# Fitting a helical minibinder to a DUF3168 protein

The starting design is a 68-residue minibinder that lays two helices against a DUF3168 domain-containing protein from Bacillota. Helix 1 makes most of the contact, crossing the target's beta strands and neighbouring loops, while helix 2 meets one side of that surface. All structures and binding effects here are computed, not measured in a laboratory.

Target sequence: MSVNATLKAALEAVAPVEADTYEGELEKYITIAYNTIPVDFADDEPGHERFLLTVTLFAPTGADTVADRAAIKRALVGVGTTWPTLTNASDKNGQQLVFECELVLAAGVE

Starting binder: SRLRRYYRQKYYQWYFLFRKILQEAIRLAQRIARRGATAASVRYLRRVAGQAARTYRQYMRWKRLFFQ

Computed backbone of the complex, before any changes:
Amino acid sequence: MSVNATLKAALEAVAPVEADTYEGELEKYITIAYNTIPVDFADDEPGHERFLLTVTLFAPTGADTVADRAAIKRALVGVGTTWPTLTNASDKNGQQLVFECELVLAAGVE
Amino acid sequence: SRLRRYYRQKYYQWYFLFRKILQEAIRLAQRIARRGATAASVRYLRRVAGQAARTYRQYMRWKRLFFQ
């Protein structure tokens, strides 16, 4: 199962989840993005990949997202990420809550 | 508009991806400065720095589109 599929399955109880961008009609949704760094090389091939994850919850300005934030953190840790850090990047267009964490998987799982 | 929402999503997505990979590159460079360079650590820093440069280009592209 891919990283995107794994994260989507874990997070969809909170809100609709899409890799990269969301193009649907809802005002509350989650997007997933990451950088991948190959690590633990043997014979010029990596043994693992580090995923530097950015999971973002978007919501309307007035929405109560306290429970959503807690649920996202639990879901991420539940699939094996490091403890997420939360940055509030909200602006006049709405809430934007950015969860940053890491996941290490055996190479070739993606 | 849908287009502006799309640019906003991409801008913030790439901003946070860039910030994270840049922080990692800085952490690695500081470690090398304190502990000395090895072939493995230099190779790893080079990979991370390359990823940071590519991520920066995407961030700048979407910043320009969102704020135009």

Replacements are always in the binder. Each candidate is built on and compared with the reference, meaning the best design so far.

## The polar contacts of both helices

The first candidate is Q9L/Q51K. Binder Gln9 hydrogen-bonds to target Tyr29 and the Tyr22 backbone and rests on Phe58; binder Gln51 bonds to target Asn35. The pair is predicted to leave the binder binding more tightly, and becomes the reference. In a shifted pose, Leu9 lies against target Asp20, Thr56 and Phe58, and Lys51 bonds to the target's Thr36 backbone. Leucine plausibly suits the aromatic surface, though either replacement could be responsible.

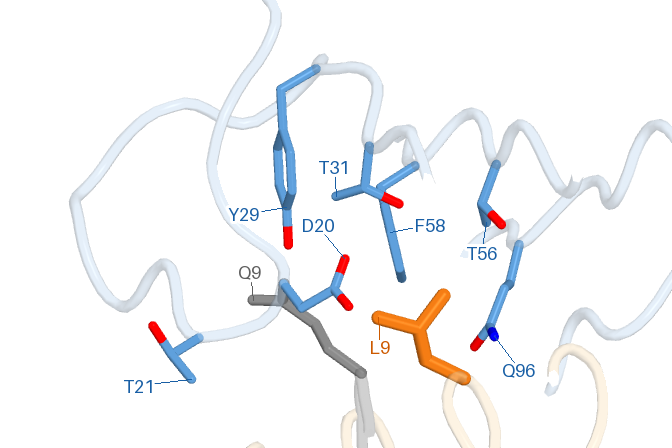
Q9L near target Asp20, Tyr29, Thr56 and Phe58, with the old side chain gray, the new one orange and target residues blue. Here and below, any dashes link polar atoms that lie close in one sampled model; the description keeps to bonds found in a majority of the models.

In K10M/Q13N, binder Lys10 starts out salt-bridged to target Asp20, and Gln13 sits against target Ala33 and Thr54. Under these replacements, the interface is expected to become much weaker. No reliable pose emerges, but losing a charge pair while shortening a contacting side chain is a reasonable explanation.

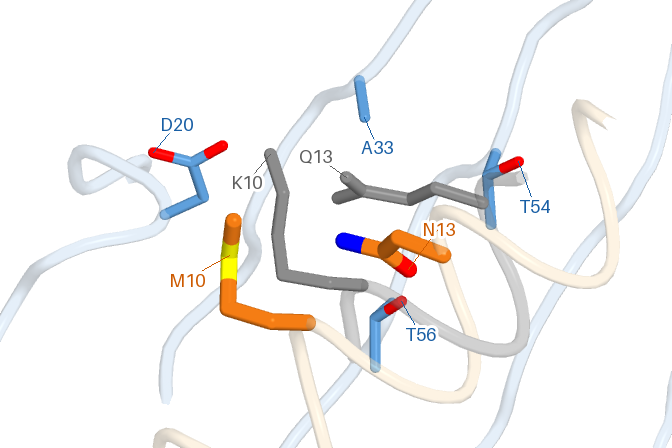
K10M/Q13N with target Asp20, Ala33, Thr54 and Thr56.

R19Q/K51E alters the salt bridge from binder Arg19 to target Glu100 and the bond from Lys51 to the target's Thr36 backbone. The variant is modelled as a severely compromised binder, with uncertain placement. Both replacements make the binder less positive against an acidic surface, and glutamate cannot donate lysine's hydrogen bond, which may add to the cost.

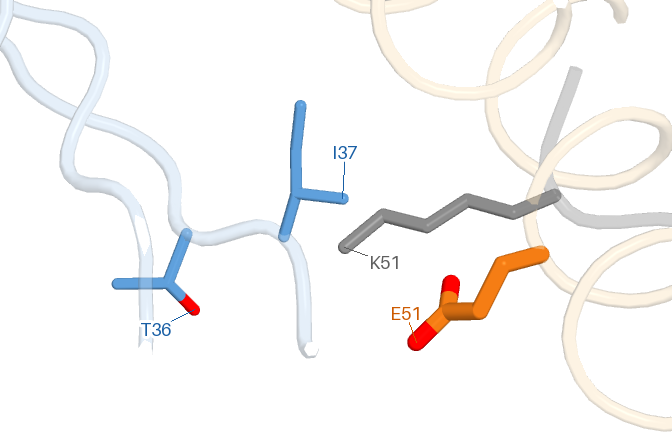
K51E beside target Thr36 and Ile37.

E24Q neutralizes a glutamate that touches target Ile37 and pairs with target Arg50. Against the reference, it is predicted to give a far poorer binder. The pose is unresolved, but glutamine is nearly the same size as glutamate, so the missing charge is the likely cause.

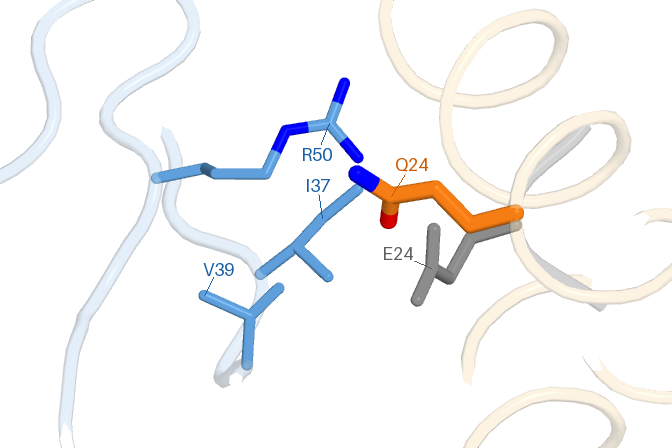
E24Q laid onto the earlier pose, with target Ile37, Val39 and Arg50.

Y6F/I21L changes binder Tyr6, which lies on target Asp20 and Thr21, and binder Ile21, which meets target Ile37. The computed binding outcome is a loss. Without a dependable pose, there is no telling whether the missing hydroxyl or the altered branching matters more.

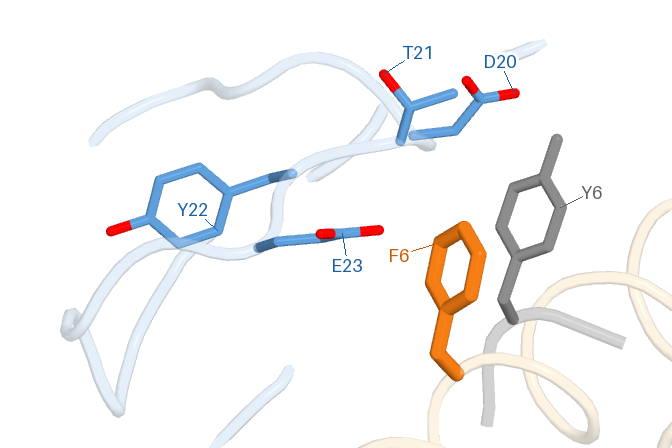
Y6F beside target Asp20, Thr21, Tyr22 and Glu23.

Next is K20R/R47S. Binder Lys20 touches target Leu52 and pairs with Glu102, close to the target's positive Arg50; binder Arg47 has no steady partner here. The replacements are predicted to destabilize the complex. Arg20 keeps the Leu52 and Glu102 contacts and Ser47 grazes target Pro38, but the pose moves, and binder Tyr12 cedes target Thr87 and Val98 to binder Phe16. That rearrangement may be a poorer fit.

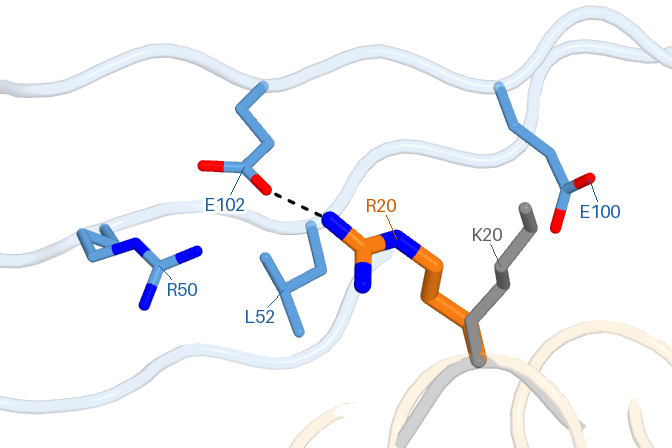
K20R with target Arg50, Leu52, Glu100 and Glu102, the old binder laid onto the new pose.

Y44K/K51Y acts on helix 2, where Tyr44 leans on target Phe41 and Lys51 bonds to the target's Thr36 backbone. The prediction is that the binder holds the target less tightly. Neither new side chain finds a lasting partner, and helix 1 loses contacts as the pose shifts, suggesting that helix 2 helps position the whole binder.

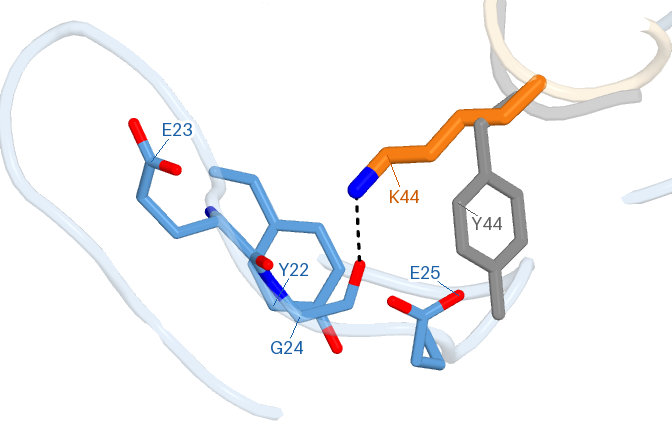
Y44K with target Tyr22, Glu23, Gly24 and Glu25, the old binder laid onto the new pose.

## Helix 1 across the strands

R8P/Y15R replaces binder Arg8, which salt-bridges to target Asp91 and hydrogen-bonds to Gln96 and the Ala89 backbone, and binder Tyr15, which has no steady contact. Under this pair, the modelled interface becomes stronger, and both are carried forward. Pro8 rests on target Gln96, Arg15 brushes target Thr87, and binder Arg2, Arg4 and Arg5 gain contacts with target Glu23, Asn93 and Tyr29, respectively. Proline usually disturbs a helix, but here it may help reseat the N-terminal end.

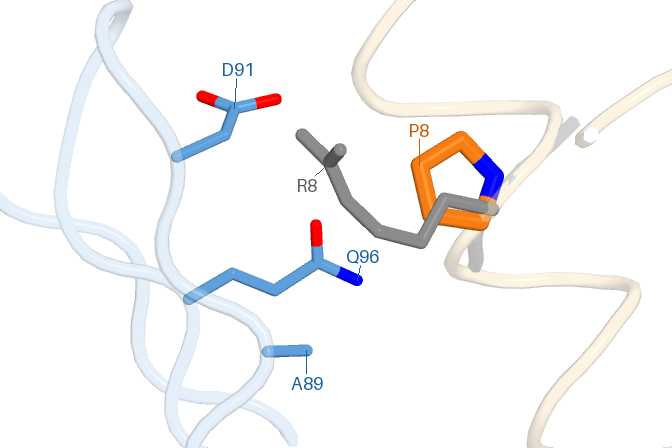
R8P with target Ala89, Asp91 and Gln96.

F16A/Y44L exchanges two rings for aliphatic groups. Binder Phe16 covers target Leu52, Leu53, Glu100 and Cys101, while Tyr44 now lies along target Pro38 to Asp40, bonding to the backbone. The variant is predicted to behave as a badly compromised binder. It has no trustworthy pose; alanine presumably leaves the ring's space empty, and Y44L may contribute too.

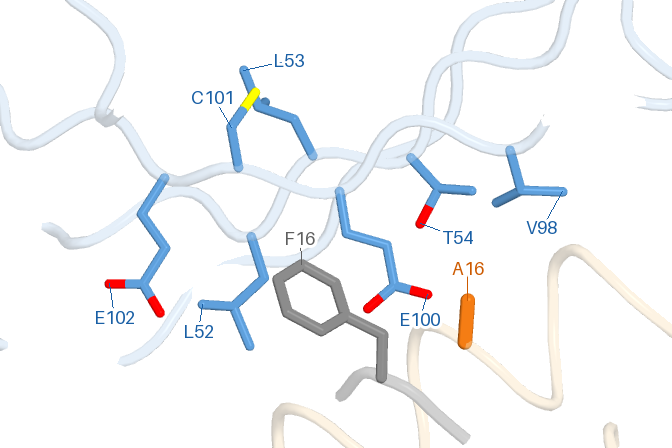
F16A with target Leu52, Leu53, Glu100 and Cys101.

Y12V/F16N changes the same phenylalanine along with binder Tyr12, which covers target Thr87, Ala89 and Val98. Compared with the reference, the expected result is a poorer binder. The pose shifts, Asn16 hydrogen-bonds to target Glu100, and Val12 makes no lasting contact. A polar bond apparently cannot stand in for broad aromatic packing.

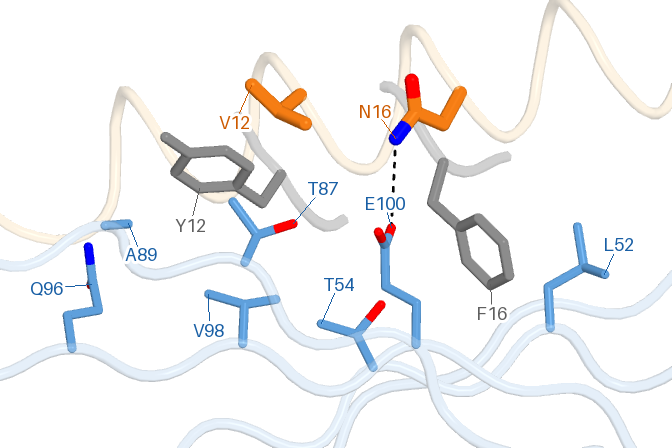
Y12V/F16N with target Leu52, Thr87, Ala89, Val98 and Glu100.

L17F enlarges a leucine that touches target Asn35. The predicted binding outcome is a large gain, making this the new reference. Phe17 reaches target Tyr34, Asn35, Leu52 and Thr54, and in the adjusted pose binder Tyr6 bonds to target Tyr29 and the Tyr22 backbone. The ring probably fills space across adjacent strands that leucine leaves open.

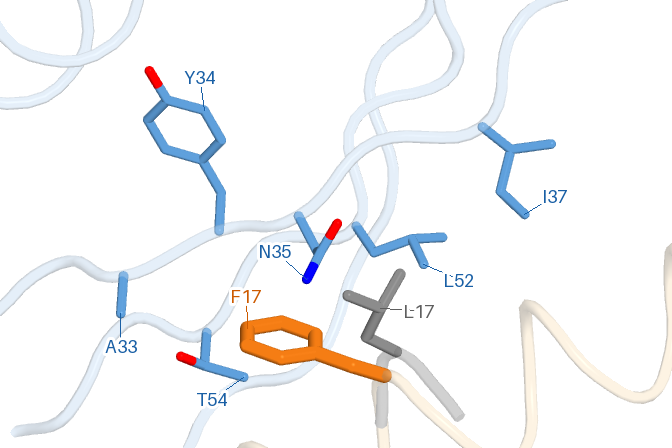
L17F among target Tyr34, Asn35, Leu52 and Thr54.

## The central patch and its flanks

K51N shortens the lysine that now hydrogen-bonds to target Asn35 and Thr36, including the latter's backbone. Its computed effect is to destabilize the complex. Asn51 keeps only the backbone bond, and binder Tyr44 loses hold of target Pro38. Lysine's reach, and perhaps its charge, seem to matter.

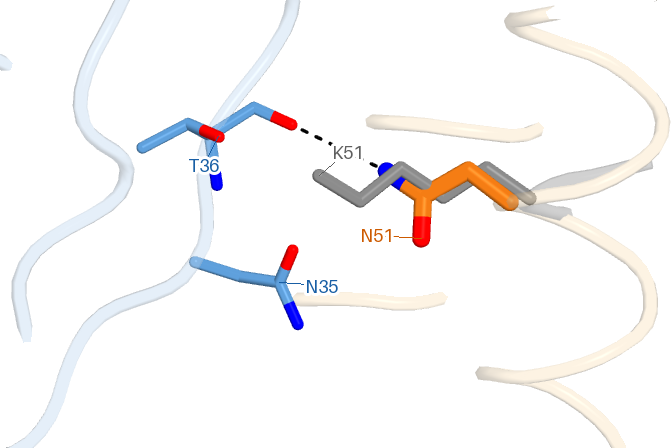
K51N beside target Asn35 and Thr36.

Y12I/F16K replaces binder Tyr12, now on target Thr87 and Ala89, and Phe16, now on target Leu52, Thr54 and Glu100. It is expected to leave the binder binding much less tightly. Lys16 salt-bridges to target Glu100, but Ile12 finds no steady partner and binder Phe17 leaves target Thr54. Even a complementary charge appears to be a poor trade for these rings.

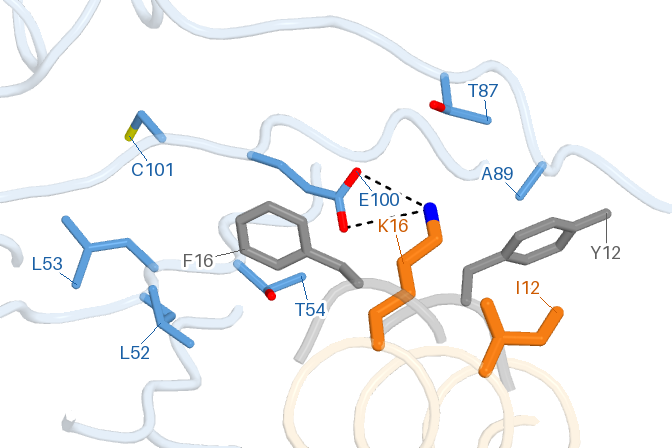
Y12I/F16K with target Leu52, Thr54, Thr87, Ala89 and Glu100.

R31D reverses the charge of a helix 1 arginine with no persistent target contact. Under this replacement, the predicted interface is neither appreciably stronger nor weaker, and the reference stays. Asp31 also lacks a partner, which probably explains the indifference.

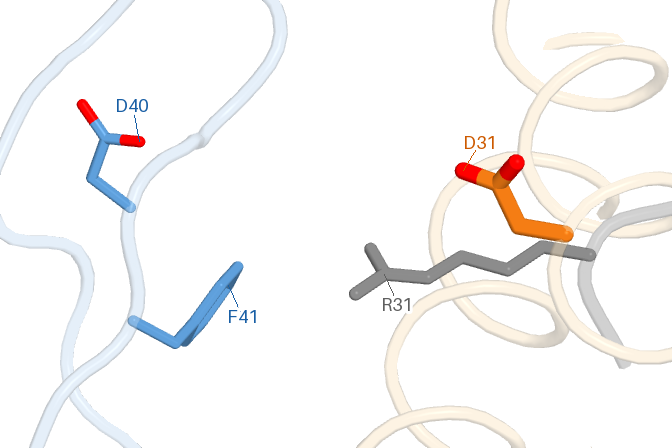
R31D with target Asp40 and Phe41.

L9I/K20V puts beta-branched residues in place of binder Leu9, on target Thr56 and Phe58, and Lys20, on target Leu52 and Glu102. The variant is modelled as a heavily compromised binder. Ile9 meets target Thr31 and Phe58, and Val20 meets target Ile37 and Leu52. The Glu102 salt bridge is gone and the shifted pose breaks binder Tyr6's hydrogen bonds, so lost polar contacts and altered shape may both contribute.

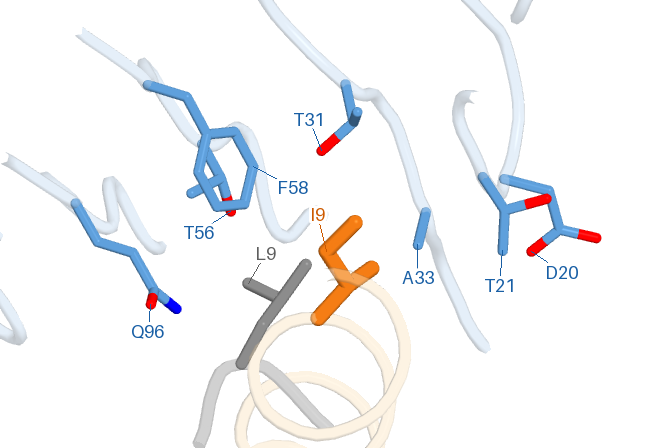
L9I near target Thr31, Thr56 and Phe58.

## The target's loops and the rim

In Y6I/L28A, binder Tyr6 starts against target Thr21 and Phe58, bonded to Tyr29 and the Tyr22 backbone; binder Leu28 has no steady contact. Against the reference, the pair is predicted to make a better binder, and both are kept. Ile6 touches only target Thr21 and Ala28 stays off the interface, while binder Arg2, Arg5 and Leu9 pick up target Glu23, Phe58 and Asp20, respectively. With other contacts lost, these do not clearly explain the gain.

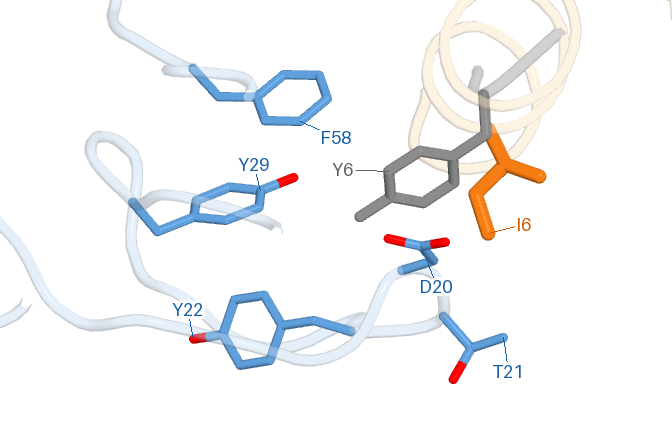
Y6I with target Thr21, Tyr22, Tyr29 and Phe58.

Q13A/R47Q changes binder Gln13, which bonds to target Asp20 and touches Ala33, and binder Arg47, which now lies on target Phe41. Relative to the reference, the computed outcome is a large loss, with no reliable placement. Both candidates that shorten Gln13 fare very poorly, hinting that its reach matters, though neither isolates it.

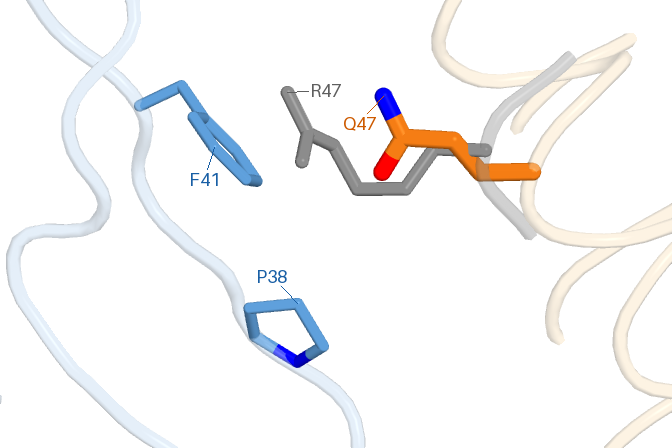
R47Q laid onto the earlier pose, with target Pro38 and Phe41.

K10Y/K51H replaces two binder lysines: Lys10, paired with target Asp20, and Lys51, bonded to target Asn35 and Thr36. The predicted effect is a less stable complex. Tyr10 touches Asp20 without a salt bridge, His51 bonds only to Asn35, and binder Gln13 loses its bond to Asp20. Thinner polar contact at both sites is the likely cost.

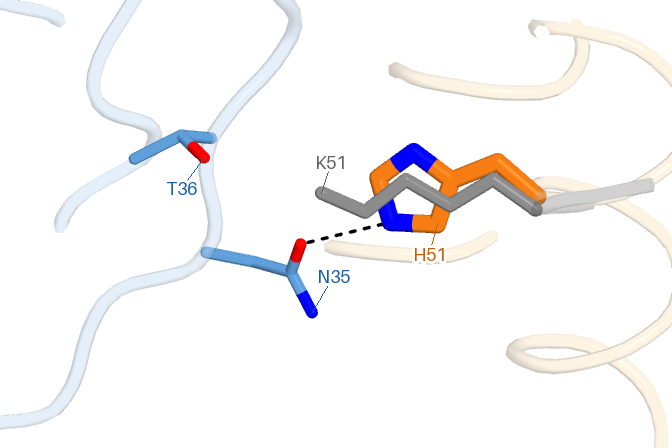
K51H beside target Asn35 and Thr36.

R5L/K20Q alters binder Arg5, resting on target Phe58, and Lys20, which touches target Leu52 and pairs with Glu102. The candidate is expected to bind about as tightly as the reference, and is not carried forward. Leu5 skims target Tyr29 and Asn93, while Gln20 stays on Leu52 and hydrogen-bonds to Glu102. A neutral donor of similar reach may therefore serve in lysine's place.

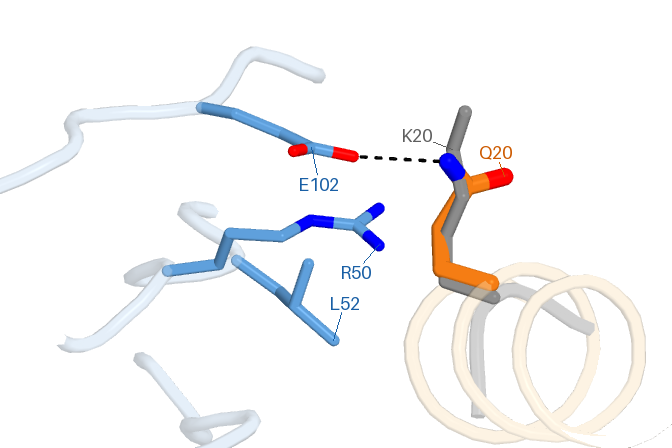
K20Q with target Arg50, Leu52 and Glu102.

## The interface as a whole

The best design in the series carries Y6I/R8P/Q9L/Y15R/L17F/L28A/Q51K. It is predicted to bind far better than the start, with a confidently modelled interface.

Final binder: SRLRRIYPLKYYQWRFFFRKILQEAIRAAQRIARRGATAASVRYLRRVAGKAARTYRQYMRWKRLFFQ

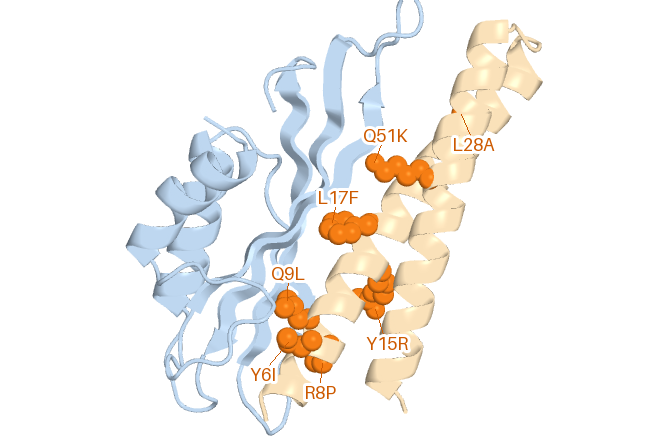
The final complex, with the target pale blue, the binder pale orange and side chains that differ from the start as orange spheres.

The predictions favor an aromatic centre on helix 1: Tyr12 over target Thr87 and Ala89, with Phe16 and Phe17 around target Leu52. Phe17 has the cleanest support, since it is changed alone. Toward the N-terminus, they favor binder Leu9 on target Thr56 and Phe58 and binder Ile6 on target Thr21, although both, like Pro8, arrive with a second replacement.

Around that centre, they favor polar side chains with the right charge or reach. The clearest are binder Glu24, opposite target Arg50, and binder Lys51, at target Asn35 and Thr36. Paired replacements also suggest keeping binder Lys10 and Gln13 near target Asp20, Arg19 near target Glu100, Tyr44 and Arg47 on target Phe41, and lysine or glutamine at position 20 facing target Glu102.

The predictions argue against neutralizing binder Glu24, shortening Lys51 or Gln13, and trading the central rings for small or polar side chains, even when the trade adds a hydrogen bond or salt bridge.